# Side-chain replacements in a minibinder against an oxidized purine nucleoside triphosphate hydrolase

The target was an oxidized purine nucleoside triphosphate hydrolase from the Patescibacteria group.

Target sequence: MQEEKVLFKATVCIPIKDGQVLLGMKTRKIGMGCWNGYGGGVDEGETIAECAIRELEEEVGLKAKFDDLEKVAIVDFHNEKSDGSMFVSRVHFFLVKDWIGEPTETEDGAMVTPTFFDLTDLPYDKMMPADREFFPLILNGKKVLVESHYTPYQKELKREVKIQEVEELPEE

Its site included an acidic region (D43, E55, E58, E59, E107 and D108), a run of glycines (G39 to G41), and a more hydrophobic patch around F8, I30, F87, P152 and Y153.

The starting design was an 82-residue minibinder that faced this site with its first two helices.

Starting sequence: MNLNRREQARLAARVMREVRRMVRKFKQEQAQYGNGGLSAAAAYAEFLAHLFEVVRRMLAEVDSPDFKAEVLDAARRYLRRQ

Predicted structure:
Amino acid sequence: MQEEKVLFKATVCIPIKDGQVLLGMKTRKIGMGCWNGYGGGVDEGETIAECAIRELEEEVGLKAKFDDLEKVAIVDFHNEKSDGSMFVSRVHFFLVKDWIGEPTETEDGAMVTPTFFDLTDLPYDKMMPADREFFPLILNGKKVLVESHYTPYQKELKREVKIQEVEELPEE
Amino acid sequence: MNLNRREQARLAARVMREVRRMVRKFKQEQAQYGNGGLSAAAAYAEFLAHLFEVVRRMLAEVDSPDFKAEVLDAARRYLRRQ
């Protein structure tokens, strides 16, 4: 087997305040029909943290500052494509502890129904398979490195999710 | 709806932010998954149809044809540079 190379970088923000997390419903593509945090791919010339702040505002209308971000996970998604080829997305997960604005839906309808869930009552049965495994850890003060392997469009896990708790996360 | 000039500027800015966001997402999806079994031209045409549907919907409540045309022209100019 050939070693896979990280091809894409992305971020996901999980707004959290007063014992609740804010999630949205994806209507298209990866994560369709599931509750997700807010994110997207890193643009040329921007840092990981800059991407997180930009994507949060674009996807749900919330404005945060760098000091509002807490790095909690780096997840490598090993994604199979329909033709059998593979790519890896490295996704940096942040808790967002404060923000300005009220949640909104995207104009193209891709990310809708922003909803606050109690930390003790998350909708795990309607979340992405790997998220179900590491969200409890990151929402309980842990920092994790995660390796996941998915069938095309992240429909199903191909194997057991590997999770390693760490004291510090790499920048990249 | 009748919008004053400041309100028009804010709406135009909102539309162009959405256009840029949609273009960014399209490019990222192409880089990851390709054209989904379509030719590059067909994938782009499908994307543009969706993009302009969104733009027209964002402008639907505005009563000024000249303003709508201006915003649509701005979106077209942006797309030509991409």

All structures and outcomes described here were predictions, with no affinity measurements behind them. Each mutant was made from and compared with the template, meaning the best design up to that point.

Mutant 1. R21H+Q32N changed two residues in helix 1. Binder R21 had formed salt bridges with target E59 and D108 and lain against E58 and T106, while binder Q32 had touched target F8 and F87. The calculation strongly disfavored the pair. The binder could no longer be placed reliably on the target. Loss of the arginine's charge was a plausible cause, but neither replacement was tested alone.

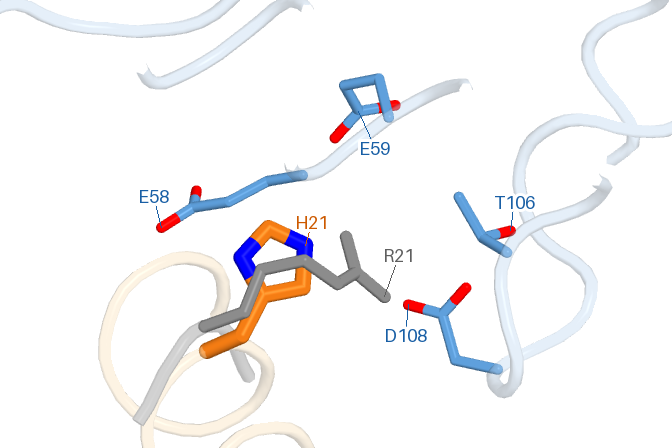
R21H near target E58, E59, T106 and D108, with the old side chain in gray, the new one in orange and target residues in blue. These views use one predicted model apiece and draw its polar contacts as dashes; some don't hold up in repeat predictions, and the text doesn't count them.

Mutant 2. Q32T shortened the helix 1 glutamine that rested on target F8 and F87. Predicted affinity rose, and this mutant became the template. T32 kept both contacts and made a backbone hydrogen bond with target K81, while binder Q28 reached target F8 and binder Y33 reached target P152. The compact, branched threonine may have let the helix settle more closely.

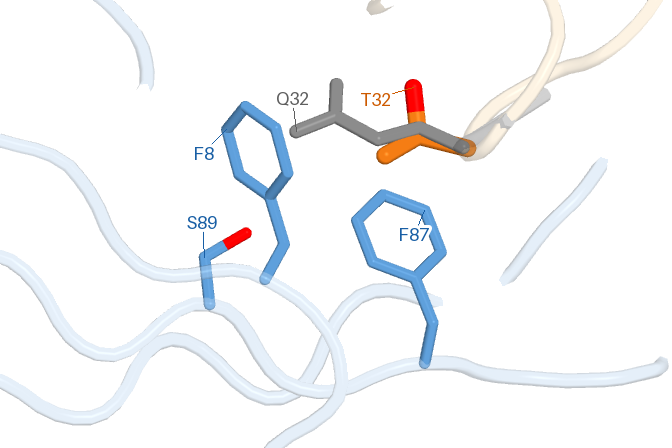
Q32T with target F8, F87 and S89.

Mutant 3. A31P replaced a helix 1 alanine that only grazed target L7. The mutant ranked far lower. P31 made a backbone hydrogen bond with target K81, but binder R21, K25 and E29 lost contacts with target T106, G39 and Y153, respectively. Proline lacks the amide hydrogen that a helix needs and probably distorted this one.

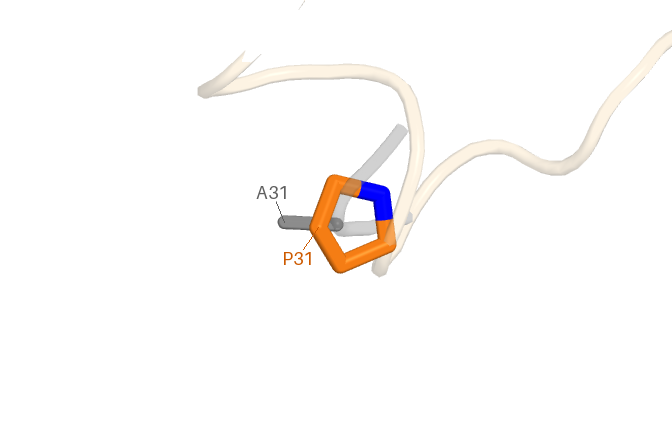
A31P, with no target residue close enough to be drawn.

Mutant 4. Q28W replaced a helix 1 glutamine that touched target F8 and G41 and hydrogen-bonded to the G41 backbone. Predicted affinity fell. W28 lay instead against target I30 and F87. It may have given up a useful hydrogen bond for a surface that binder Y33 already covered.

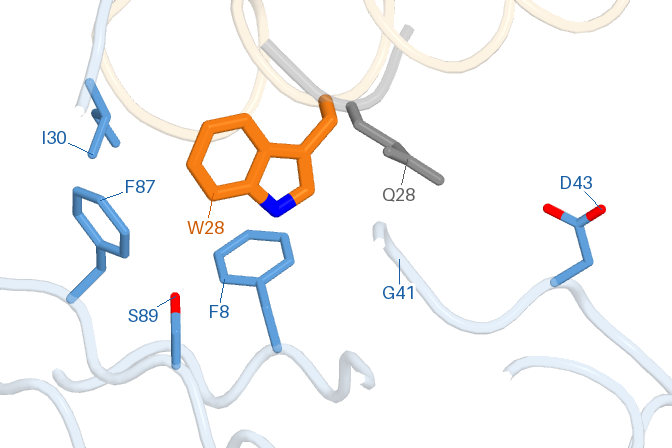
Q28W among target F8, I30, G41 and F87.

Mutant 5. T32D+V54T altered the threonine contacting target F8, F87 and K81, and a helix 2 valine lying against target E107 and D108. The pair was heavily disfavored by the calculation. Both new residues kept their packing partners, but the hydrogen bond to K81 disappeared. A carboxylate against two phenylalanines was probably costly, although its effect could not be separated from that of V54T.

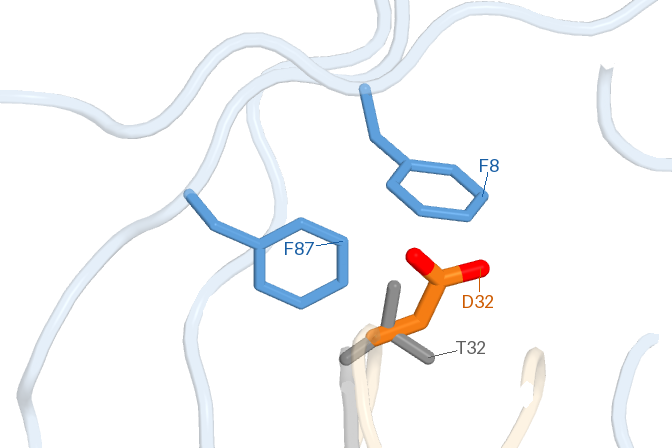
T32D beside target F8 and F87.

Mutant 6. M58H exchanged a helix 2 methionine that leaned on target E107. Predicted affinity fell sharply. H58 still touched E107, but salt bridges from binder R14 to target E107 and from binder E29 to target K29 were lost. The rigid ring may have disturbed E107 where the flexible methionine had accommodated it.

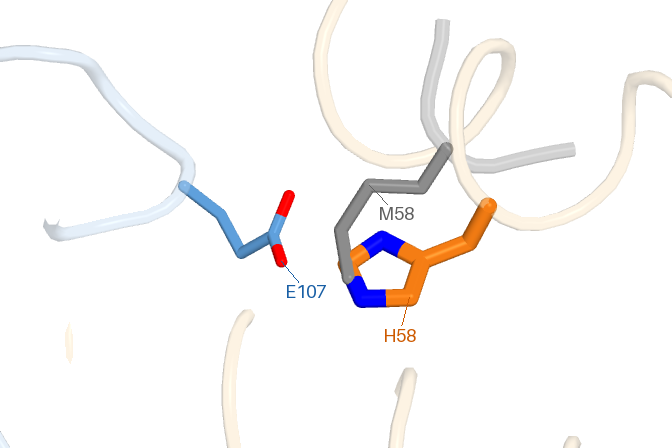
M58H next to target E107.

Mutant 7. Y33I+V54Y changed both helices. Binder Y33, in helix 1, had covered target I30, F87, P152 and Y153 and hydrogen-bonded to the Y153 backbone, while binder V54 had touched target E107 and D108. This mutant ranked much lower. I33 reached only F87, whereas Y54 kept the valine's partners and added a hydrogen bond to E107. Reduced coverage of the hydrophobic patch seemed the likelier cause, though either replacement could have contributed.

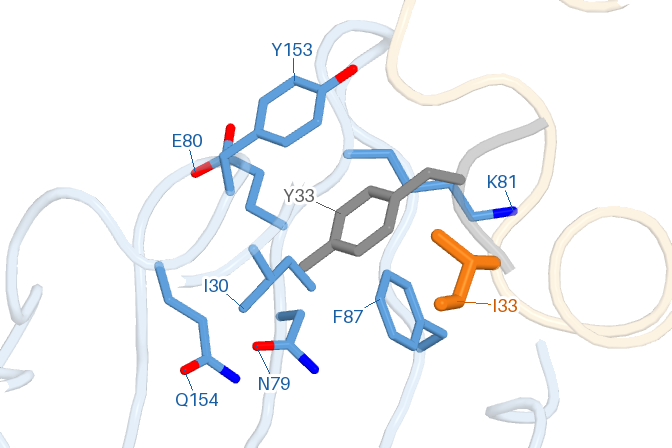
Y33I with target I30, K81, F87 and Y153.

Mutant 8. K25Y replaced a helix 1 lysine that formed salt bridges with target E55 and E59 and a hydrogen bond with the G39 backbone. The calculation disfavored it. Y25 found no stable partner, presumably because a neutral ring could not stand in for a positive charge between two glutamates.

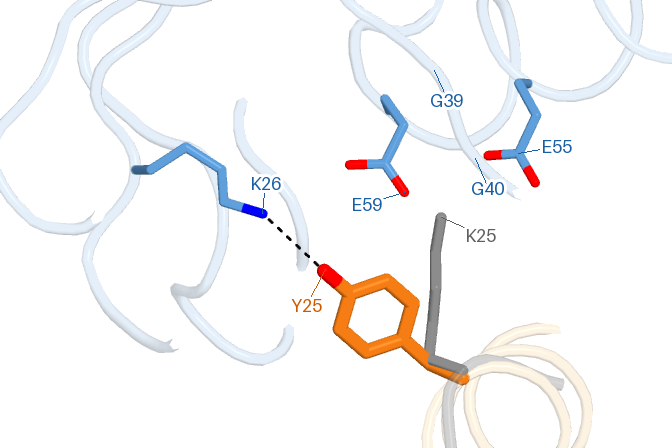
K25Y near target G39, G40, E55 and E59.

Mutant 9. Y33T put a small residue in place of the tyrosine spanning target I30, F87, P152 and Y153. The mutant ranked lower. T33 touched only I30, and binder E29 lost its links to target K29 and Y153. This single replacement suggested that the patch needed a large side chain.

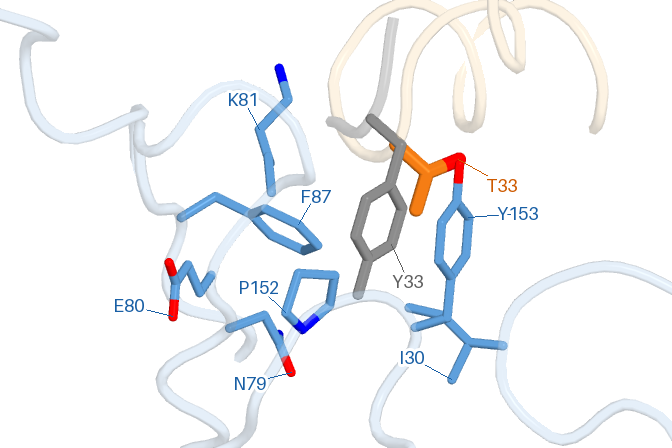
Y33T with target I30, F87, P152 and Y153.

Mutant 10. R14E+Y33R reversed the charge of a helix 1 arginine paired with target E107 and replaced the tyrosine on the hydrophobic patch. Predicted affinity fell steeply, and no dependable model of the complex emerged. Repulsion from E107, a charge on the hydrophobic patch, or both could have been responsible.

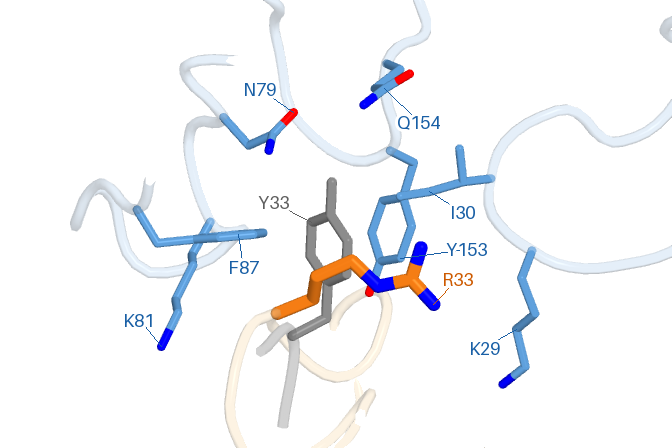
Y33R among target K29, I30, K81, F87 and Y153.

Mutant 11. Q28W+Y33W put tryptophans in place of the glutamine on target F8 and G41 and the tyrosine on target I30, F87, P152 and Y153. The calculation favored the pair, which entered the template. W33 kept the tyrosine's packing partners and added target N79, K81 and Q154, while W28 lay along target F8, K9, A10 and G41. Since Q28W alone had ranked lower, Y33W made the difference in that background, perhaps by filling the patch and steering W28 elsewhere. Whether W28 itself helped remained unknown.

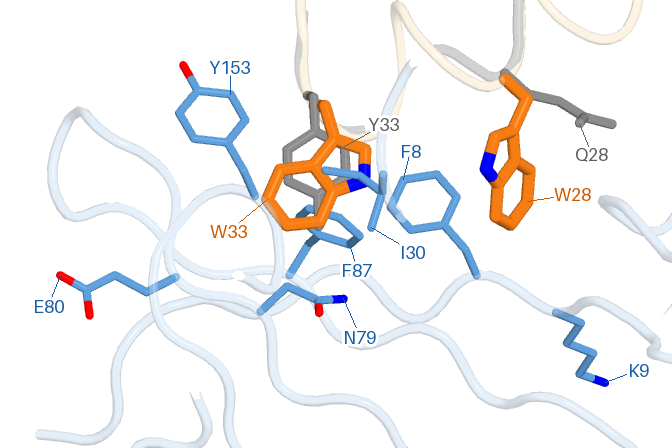
Q28W+Y33W with target F8, K9, I30, N79, F87 and Y153.

Mutant 12. R24E reversed the charge of a helix 1 arginine that formed salt bridges with target D43 and E58 while lying close to the like-charged target R54. The mutant ranked far lower. E24 held no lasting contact, and binder K25 lost its hydrogen bond to target G39. The two acids apparently mattered more here than the neighboring R54.

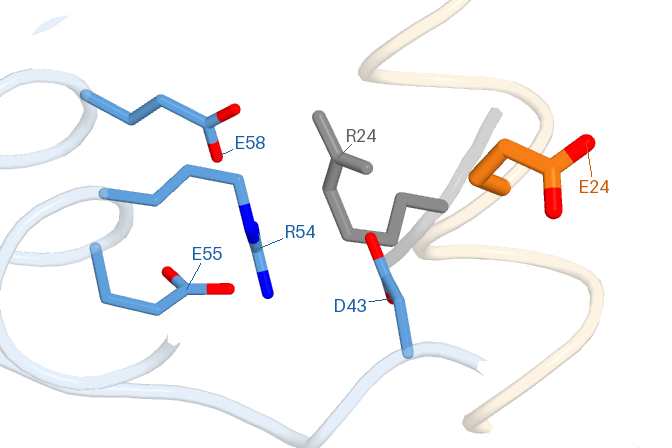
R24E near target D43, R54, E55 and E58.

Mutant 13. K25L substituted leucine for the lysine linked to target G39, E55 and E59. Predicted affinity fell. L25 did not engage the target consistently, and binder R21 lost its salt bridge with target E59. As with tyrosine at this position, the missing positive charge was the likely reason.

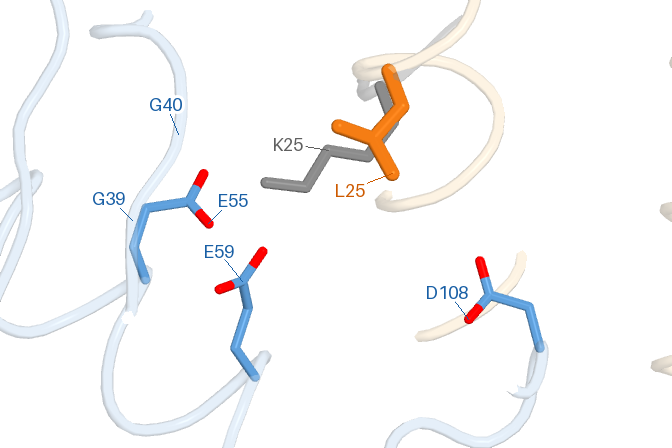
K25L with target G39, E55, E59 and D108.

Mutant 14. W33F shrank the ring system that contacted target I30, N79, K81, F87 and P152 to Q154. It was strongly disfavored by the calculation. F33 kept most of these partners but missed K81 and P152. The broader indole probably filled the patch better, although the modest change in contacts did not fully explain so large a drop.

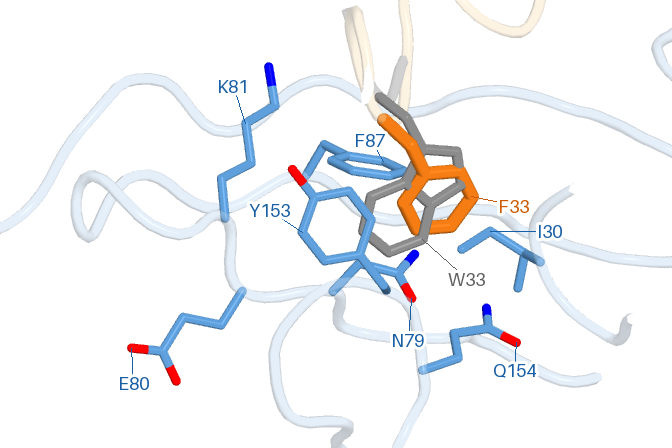
W33F among target I30, N79, K81, F87, Y153 and Q154.

Mutant 15. E18A trimmed a helix 1 glutamate that touched target E107 and hydrogen-bonded to the D108 backbone, close to that residue's negative charge. The mutant ranked higher and became the template. A18 kept only the contact with E107. Relief of charge repulsion appeared to outweigh the lost hydrogen bond.

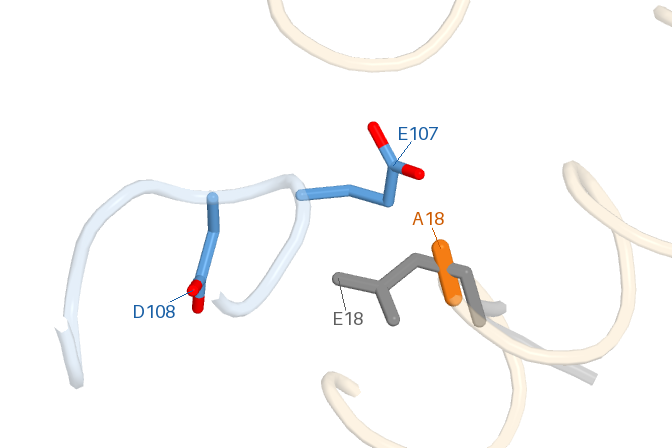
E18A beside target E107 and D108.

Mutant 16. R24L placed a neutral side chain where arginine had bridged target D43 and E58 and touched R54. Predicted affinity fell by a wide margin. L24 merely brushed D43, and binder R21 shifted from target T106 and D108 toward E55 and E58. Together with R24E, this suggested that position 24 needed its salt bridges, and that simply avoiding a negative charge was not enough.

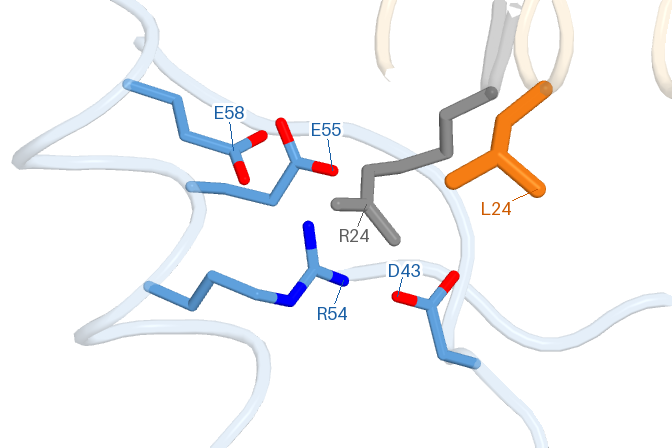
R24L with target D43, R54, E55 and E58.

The best design carried E18A+Q28W+Q32T+Y33W. It ranked far higher than the starting design, and its interface was predicted with confidence.

Final sequence: MNLNRREQARLAARVMRAVRRMVRKFKWEQATWGNGGLSAAAAYAEFLAHLFEVVRRMLAEVDSPDFKAEVLDAARRYLRRQ

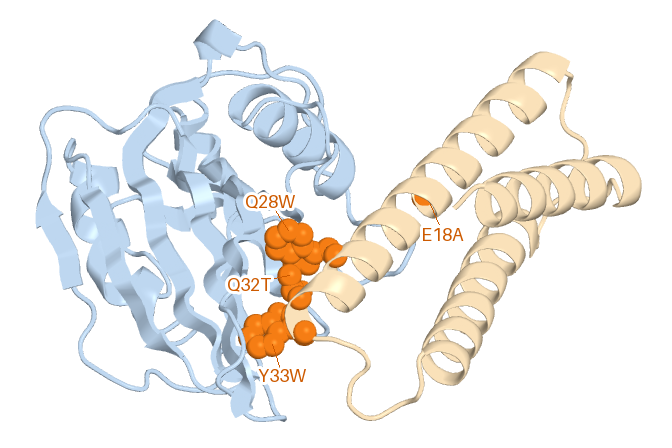
The final complex, with the target in pale blue, the binder in pale orange and the side chains that differ from the start as orange spheres.

Overall, the predictions favored a first helix that met the acidic region with positive charge and the hydrophobic patch with a broad aromatic surface. Binder R24, facing target D43 and E58, and binder K25, facing target E55 and E59, had the clearest support among the charged positions. Binder R14 and R21 also formed salt bridges, but were changed only in double mutants. Beside target E107 and D108, the calculation preferred a small, neutral alanine at binder position 18, and methionine over histidine at 58.

On the hydrophobic patch, the predictions favored compact threonine at binder position 32 and tryptophan at 33, with tryptophan at 28 accepted only alongside W33. They argued against removing the positive charge at 24 or 25, placing an acid at 18 or possibly 32, shrinking residue 33, and interrupting helix 1 with proline.